# A nanobody against a Pannonibacter Hpt domain-containing protein

Target sequence: MALAADEEAAFDRDRYGPTPPVRRAQLAEATFGNRDLEQEVLRLFLTQSQTLVCRLGDVEAAPERADLVHTLKGSARAIGADRLAGVCETVEAELRAGEAPAMLTLVSLVEEAQDYIRRVLLA

Starting nanobody (VHH): EVQLVESGGGLVQPGRSLTLSCAASGFTSSPLVEGWYRQAPGKQRELVAAIHKENTNYADSVKGRFTISRDNAKNSIYLQMNSLRPEDTALYYCAALQNPFGQIYWGQGTQVTVSS

Predicted complex (target, then binder):
């Protein structure tokens, strides 16, 4: 028996608190409530976020790294990964200003979001 | 420029039918998902129906009465509304998402009023 939207929100709150890595209600709104599309978008995020993180490890120039982080920010916002999007905004600004970027924090939040998504997709 | 233009709204008696149309133009590729939303006075906008490829989904309040469909040749989607009720009275909006991480495009809406 599939969980109702309200039950899914309560389950997420119990496991992840009031700010889960992905706000499922926002994802549902962004995908017109279509459950197949929600899953497709989450799978695309797993692939894209991993590609971007790998490229961030390969690229040293700050403007190019900032562009990669900017792309990740947009994807994070689209799926309701608000905390990740906020850190992306900070890291992007740090890179463009020539400051030391909080890159370990960014990668940690990507991994948190990816782990959450994998659990959602297996359920 | 992306445009979504709704048509087919009007005043109808309870139990009657209407067909809404939404013509899309200006997209660089076919939308990923398209749908209909509605907003009654004093209420939040709610999803009515959506179509993604061959998959459709509906709000519980309209299941069995409303049918969404797409005509790819005309770049149009339709909402067949049967057995209309006064609570279906709302401004109906066409909406489309072109890219999975992009913004939702909205039409200006067409009014449907179900009243004796």
């Amino acid at each position: 028996m599939a969980l109702a939207a309200d039950e899914e929100a309560a389950f997420d709150r119990d496991r992840y608190g009031p700010t889960p890595p992905v706000r499922r209600a926002q994802l549902a709104e962004a995908t017109f409530g279509n459950r197949d599309l929600e899953q497709e978008v989450l799978r695309l995020f797993l692939t894209q976020s991993q590609t971007l993180v790998c490229r961030l490890g390969d690229v040293e120039a700050a403007p190019e790294r900032a562009d990669l982080v900017h792309t990740l920010k947009g994807s994070a916002r689209a799926i309701g990964a608000d905390r990740l999007a906020g850190v992306c905004e900070t890291v992007e600004a740090e890179l463009r200003a020539g400051e030391a970027p909080a890159m370990l924090t960014l990668v940690s939040l990507v991994e948190e979001a990816q782990d959450y998504i994998r659990r959602v997709l297996l359920a | 420029e992306v445009q979504l233009v709704e048509s087919g709204g009007g005043l109808v008696q309870p139990g009657r039918s209407l067909t809404l149309s939404c013509a899309a133009s200006g997209f660089t590729s076919s939308p990923l998902v398209e749908g209909w939303y509605r907003q009654a006075p004093g209420k939040q906008r709610e999803l009515v129906a959506a179509i993604h490829k061959e998959n459709t989904n509906y709000a519980d309040s309209v299941k069995g009465r409303f049918t969404i469909s797409r005509d790819n040749a005309k770049n149009s989607i339709y909402l067949q509304m049967n057995s209309l009720r006064p609570e279906d009275t709302a401004l109906y909006y066409c909406a489309a998402l072109q890219n999975p991480f992009g913004q939702i495009y909205w039409g200006q809406g067409t009014q449907v009023t179900v009243s004796s």

The site on this Hpt domain-containing protein comprised a loop, Phe32 to Asn34, and the helices beside it. At the start, target Phe32 lay among binder Val33, Tyr37, Leu47, Ala50, Ala95 and Ile104. The binder's CDR2 made polar contacts from that loop to target Asp36 and Glu40, while CDR3 reached a largely hydrophobic helical patch around target Leu44 and Phe45.

All structures and binding outcomes here were computed, and none was measured in an assay. Numbering is sequential along each chain rather than by an antibody scheme. Each round edited the best design so far, the incumbent.

## CDR2 and CDR3 across the site

The first round paired Asn55→Ile in CDR2 with Pro100→Val in CDR3, and came out behind the start in the prediction. Asn55 had hydrogen-bonded to target Asp36, and Pro100 had rested against target Leu44. The variant had no reliable pose. Losing a polar group or loosening CDR3 could each have been responsible.

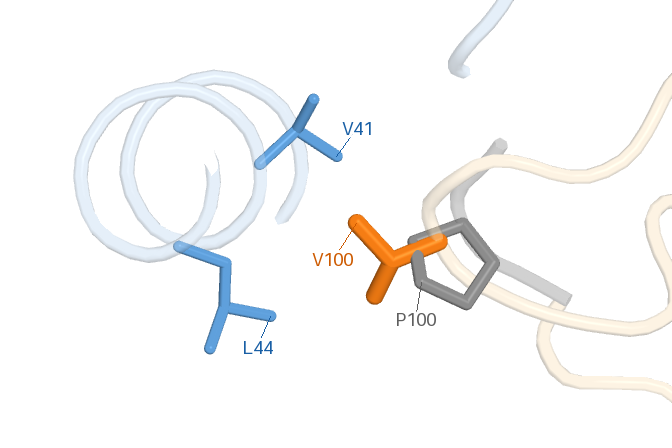
Pro100→Val, with the old side chain in gray, the new one in orange, and target Val41 and Leu44 in blue. Here and below, any dashes link polar atoms that lie close in one sampled model; a bond that most other predictions lack is treated as absent in the text.

Asn55→Ser, tried alone, came out ahead in the prediction and became the incumbent. Serine kept a hydrogen bond to target Asp36, packed against it, and added hydrogen bonds to target Asn34, including one from the binder's backbone. The shorter polar side chain probably let CDR2 settle more snugly against the target loop.

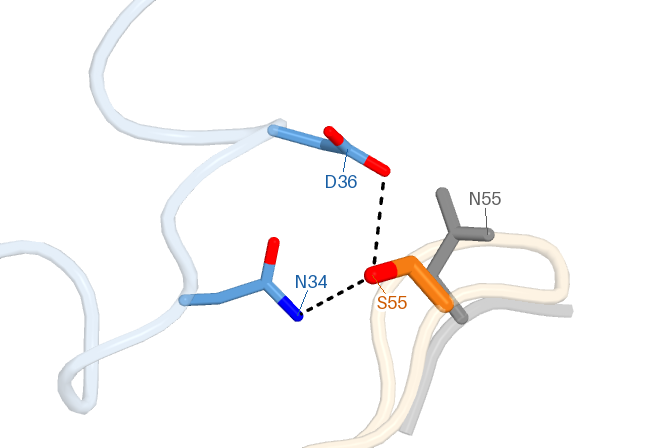
Asn55→Ser beside target Asn34 and Asp36.

## Around the target's Phe32 loop

Two CDR3 edits, Ala96→Val and Ile104→Tyr, together fell far behind in the prediction. Ile104 had packed against target Phe32, which Ala96 only grazed. No trustworthy pose emerged. Added bulk may have crowded this region, though neither edit could be blamed individually.

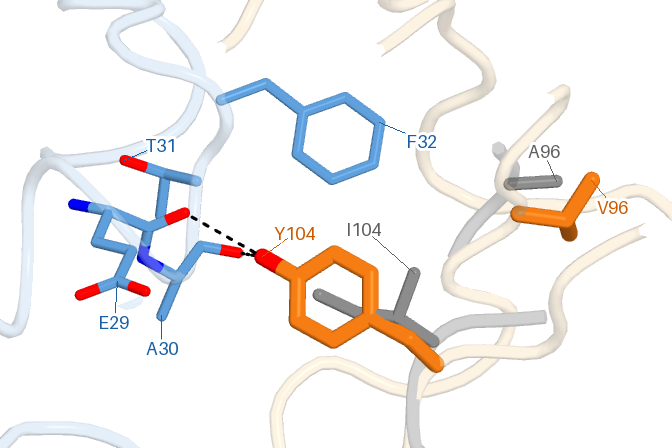
Ile104→Tyr and Ala96→Val with target Glu29, Ala30, Thr31 and Phe32.

With Ile104→Arg, the prediction came out about level, and the incumbent stayed. Arginine preserved the packing against target Phe32 and hydrogen-bonded to the backbone of target Glu29, while binder Leu97 also came against the ring. The cost of ordering and partly burying a flexible, charged side chain may have cancelled those gains.

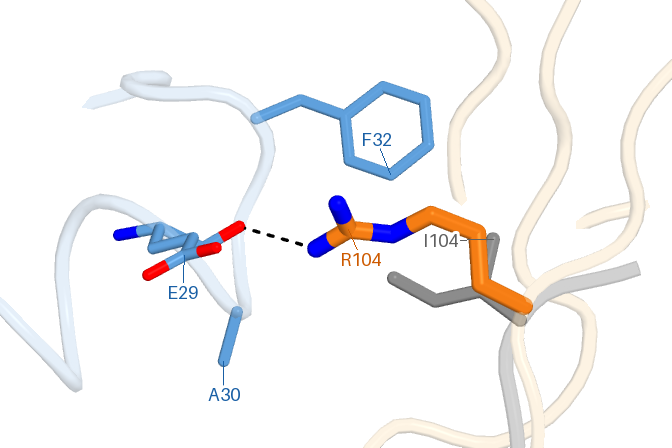
Ile104→Arg near target Glu29, Ala30 and Phe32.

Asn57→Leu in CDR2 put the design far behind in the prediction. Asn57 had hydrogen-bonded to the backbone of target Phe32 and Gly33, and had both bonded to and leaned on target Asn34. Leucine is similar in size, but its side chain cannot make hydrogen bonds, a likely reason that the variant had no dependable pose.

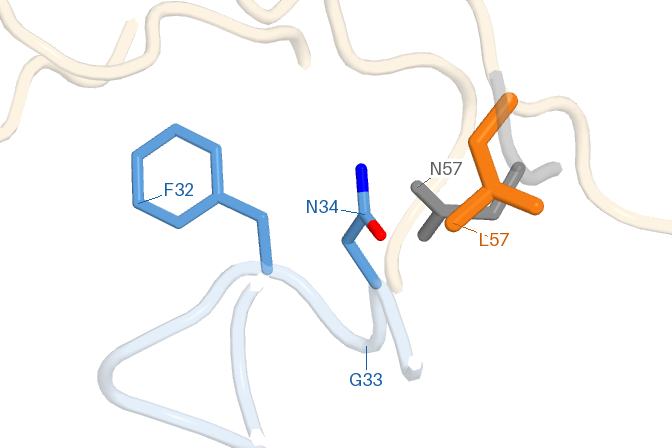
Asn57→Leu alongside target Phe32, Gly33 and Asn34.

In CDR1, Val33→Phe came out far behind in the prediction. Valine had touched both target Phe32 and Leu37, fitting a compact hydrocarbon group where loop met helix. The variant could not be placed with confidence, which suggested too little room for an aromatic ring.

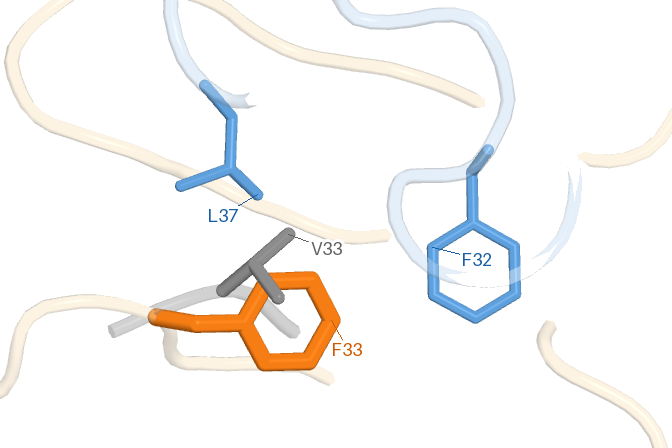
Val33→Phe with target Phe32 and Leu37.

## The helical face

The next round combined His52→Val in CDR2 with Phe101→Tyr in CDR3 and landed far behind in the prediction. In the incumbent, His52 lay against target Asp36 and Leu37 and hydrogen-bonded to Glu40. Phe101 sat among target Leu44, Phe45, Gln48, Ser75 and Ala78. Valine could not supply that bond, and tyrosine's hydroxyl may have been awkward to bury, but the uncertain pose left the cause open.

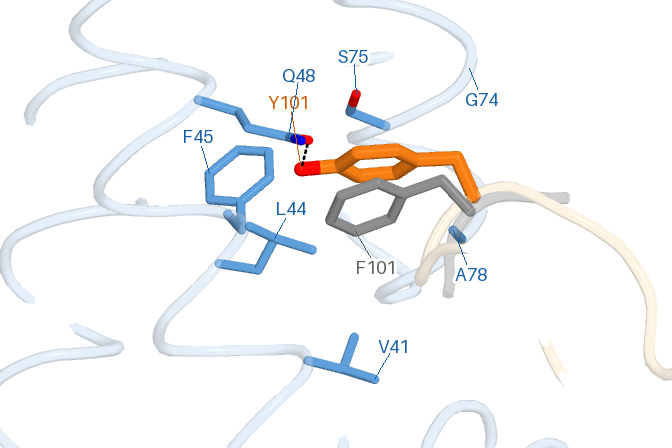
Phe101→Tyr among target Val41, Leu44, Phe45, Gln48, Gly74, Ser75 and Ala78.

Pairing His52→Asn with Ser55→Tyr left the design far behind in the prediction, without a convincing pose. Both replacements could still form hydrogen bonds, so polarity alone seemed insufficient. Asparagine may have fallen short of target Glu40, or tyrosine may have overfilled serine's place beside target Asn34 and Asp36.

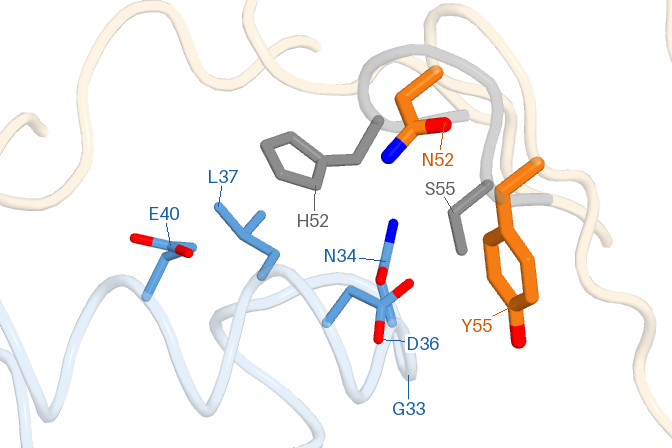
Ser55→Tyr and His52→Asn with target Gly33, Asn34, Asp36, Leu37 and Glu40.

On its own, Phe101→Thr came out far behind in the prediction. The phenyl ring had bridged the target helix carrying Leu44 and Phe45 and the one carrying Ser75 and Ala78. A small, partly polar threonine presumably could not cover that surface, and no firm pose was found.

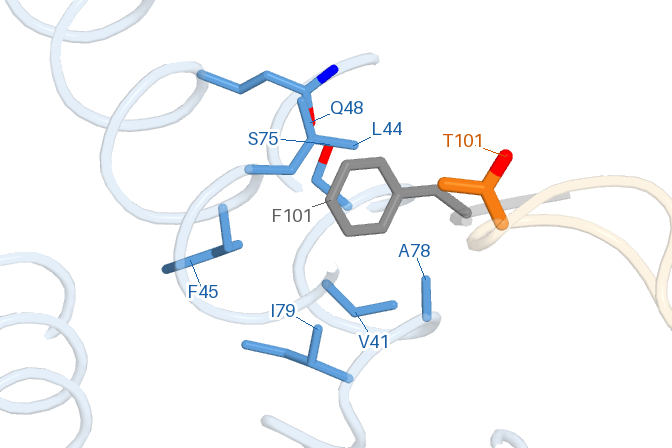
Phe101→Thr with target Val41, Leu44, Phe45, Gln48, Ser75, Ala78 and Ile79.

## CDR1 and its neighbours on the target

Val33→Lys dropped the design far behind in the prediction. It put a long, charged side chain where valine had met the hydrophobic surfaces of target Phe32 and Leu37. The pose was unresolved, and either length or buried charge could have been the obstacle.

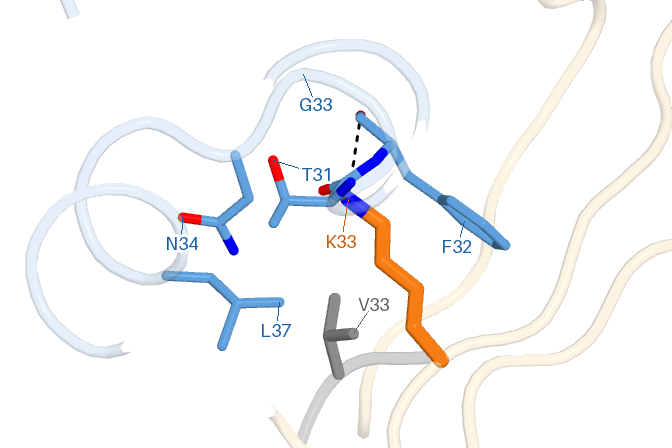
Val33→Lys near target Thr31, Phe32, Gly33, Asn34 and Leu37.

When Val33→Leu was combined with His52→Tyr, the result came out far behind in the prediction. Both original residues had touched target Leu37, and both replacements were larger. Crowding, or loss of histidine's bond to target Glu40, might explain the lack of a credible pose. The round did not show whether leucine alone would be tolerated.

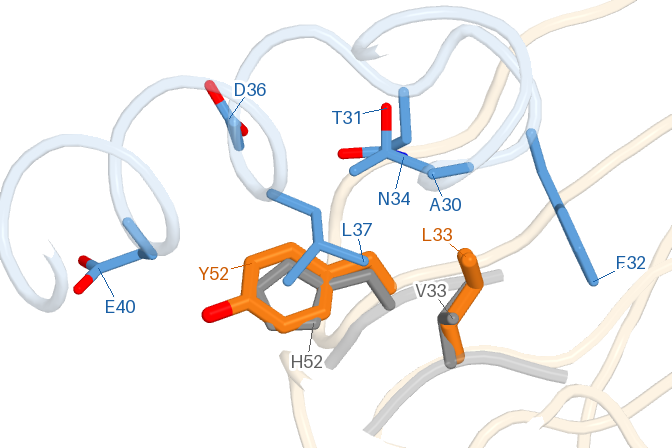
His52→Tyr and Val33→Leu with target Ala30, Thr31, Phe32, Asn34, Asp36, Leu37 and Glu40.

The adjacent binder edits Leu32→Phe and Val33→Met finished far behind in the prediction. Leu32 had shared target Leu37 with Val33, which also touched target Phe32. The pair stayed hydrophobic but grew, and the complex could not be modelled reliably. That was consistent with tight space, although the effects were not separated.

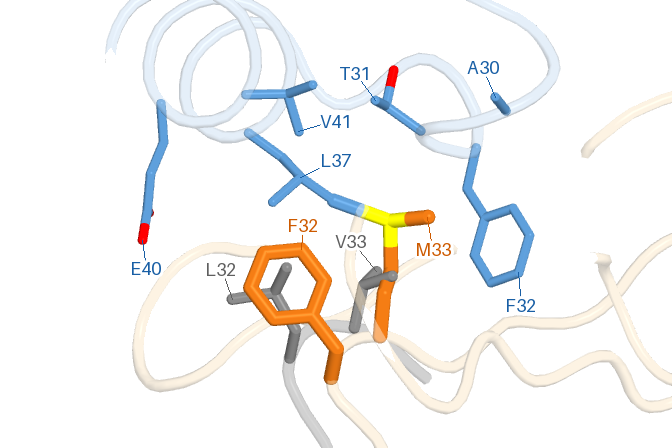
Binder Val33→Met and Leu32→Phe with target Ala30, Thr31, Phe32, Leu37, Glu40 and Val41.

Ser29→Gly and Glu34→Met, both in CDR1, came out ahead in the prediction and joined Ser55 in the incumbent. Binder position 29 had no consistent target contact before or after, and methionine, like glutamate, only brushed target Phe32. Binder Leu97 gained packing against that ring, but it had also done so with Ile104→Arg, to no net benefit. The contacts therefore explained little. Removing a charge near the ring or freeing the CDR1 backbone may have helped.

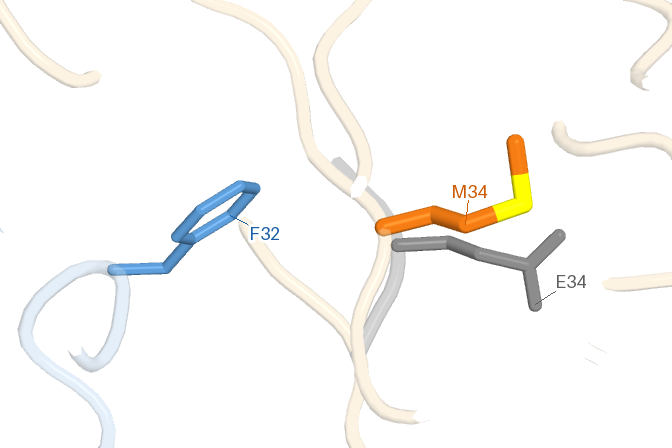
Glu34→Met beside target Phe32.

## CDR3 and the rim of the Phe32 pocket

Leu97→Lys in CDR3 moved the design ahead in the prediction and was carried forward. Lysine retained leucine's packing against target Phe32 and added a hydrogen bond to the backbone of target Ala30. Its shape plausibly suited the rim, with a hydrocarbon stem for the ring and an amino tip able to reach a carbonyl near the helix end.

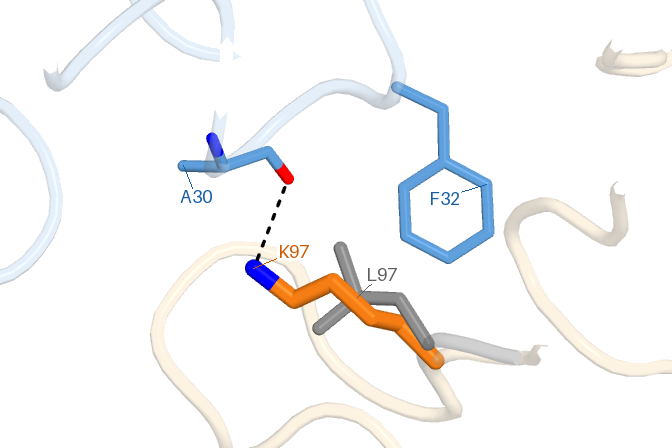
Leu97→Lys with target Ala30 and Phe32.

Together, Asn57→Ile in CDR2 and Ala96→Ile in CDR3 came out far behind in the prediction. Ile57 merely skimmed target Phe32, Gly33 and Asn34, where asparagine had made hydrogen bonds, and position 96 still only grazed Phe32. Binder Leu47 also lost its packing against that ring, while Ser55 lost its backbone bond to target Asn34 and its bond to Asp36. Read alongside Asn57→Leu, this suggested that Asn57 held CDR2 against the target loop, though Ile96 may have contributed.

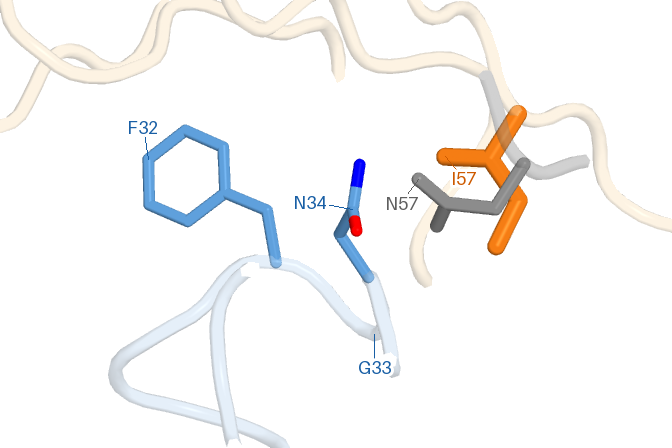
Asn57→Ile alongside target Phe32, Gly33 and Asn34.

Asn99→Ser in CDR3 ran roughly even with the incumbent in the prediction and was not kept. Neither side chain made a persistent contact with the target, so exchanging one small polar residue for another probably mattered little.

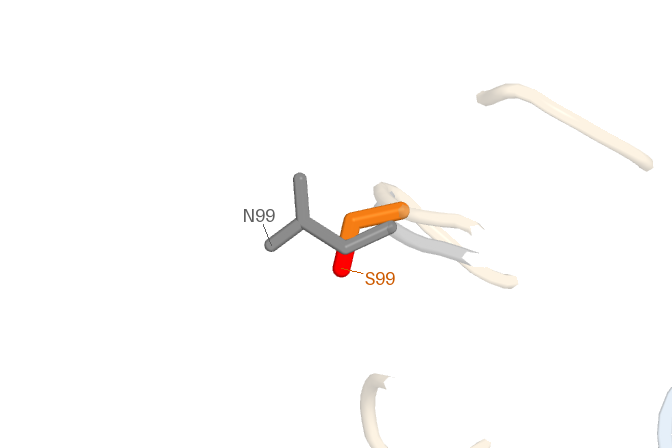
Asn99→Ser, with no target residue close enough to be drawn.

After Ile104→Leu, the design came out behind in the prediction, and isoleucine stayed. Leucine still lay against target Phe32, but binder Phe101 lost its contact with target Val41. Moving the side chain's branch point may have shifted CDR3 enough to affect its fit on the helices.

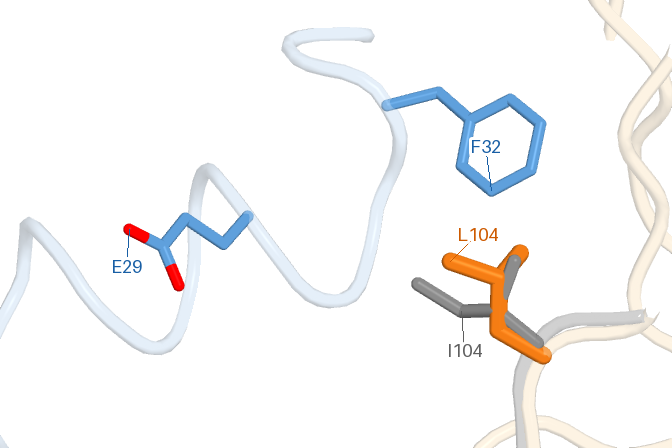
Ile104→Leu near target Glu29 and Phe32.

## The whole interface

The best design overall carried Ser29→Gly, Glu34→Met, Asn55→Ser and Leu97→Lys. It came out far ahead of the start in the prediction, with a confidently modelled interface.

Final nanobody: EVQLVESGGGLVQPGRSLTLSCAASGFTGSPLVMGWYRQAPGKQRELVAAIHKESTNYADSVKGRFTISRDNAKNSIYLQMNSLRPEDTALYYCAAKQNPFGQIYWGQGTQVTVSS

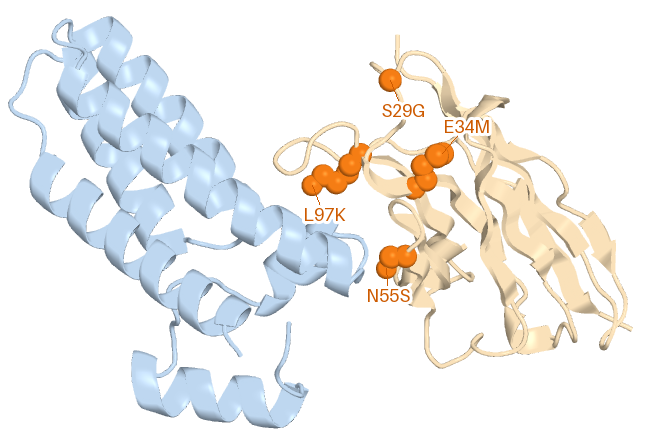
The final complex, with the target in pale blue, the binder in pale orange and the side chains that differ from the start as orange spheres.

The predictions favored a close-fitting hydrophobic pocket for target Phe32, built from binder Val33, Ala50, Ala95 and Ile104 with framework Tyr37 and Leu47. At its rim, they preferred Lys97, which could both pack and reach the target backbone. At position 104, arginine roughly matched isoleucine, whereas leucine did not. Gly29 and Met34 were favored as a pair, for unclear reasons.

In CDR2, the preference was for polar side chains of particular sizes: a small serine at 55 for target Asn34 and Asp36, an asparagine at 57 for the loop backbone, and His52 bonded to target Glu40. Lys53, never edited, formed a salt bridge with that same glutamate. On the helices, the favored design kept binder Leu32 against target Leu37, Pro100 against target Leu44, and the large nonpolar ring of Phe101 across the hydrophobic patch.

The clearest things to avoid, judging by single edits, were an aromatic or long charged residue at binder position 33, a hydrophobic replacement for Asn57, and a small polar one for Phe101. Replacing His52 or enlarging Ala96 was also disfavored in the predictions, though those edits were only tried alongside others.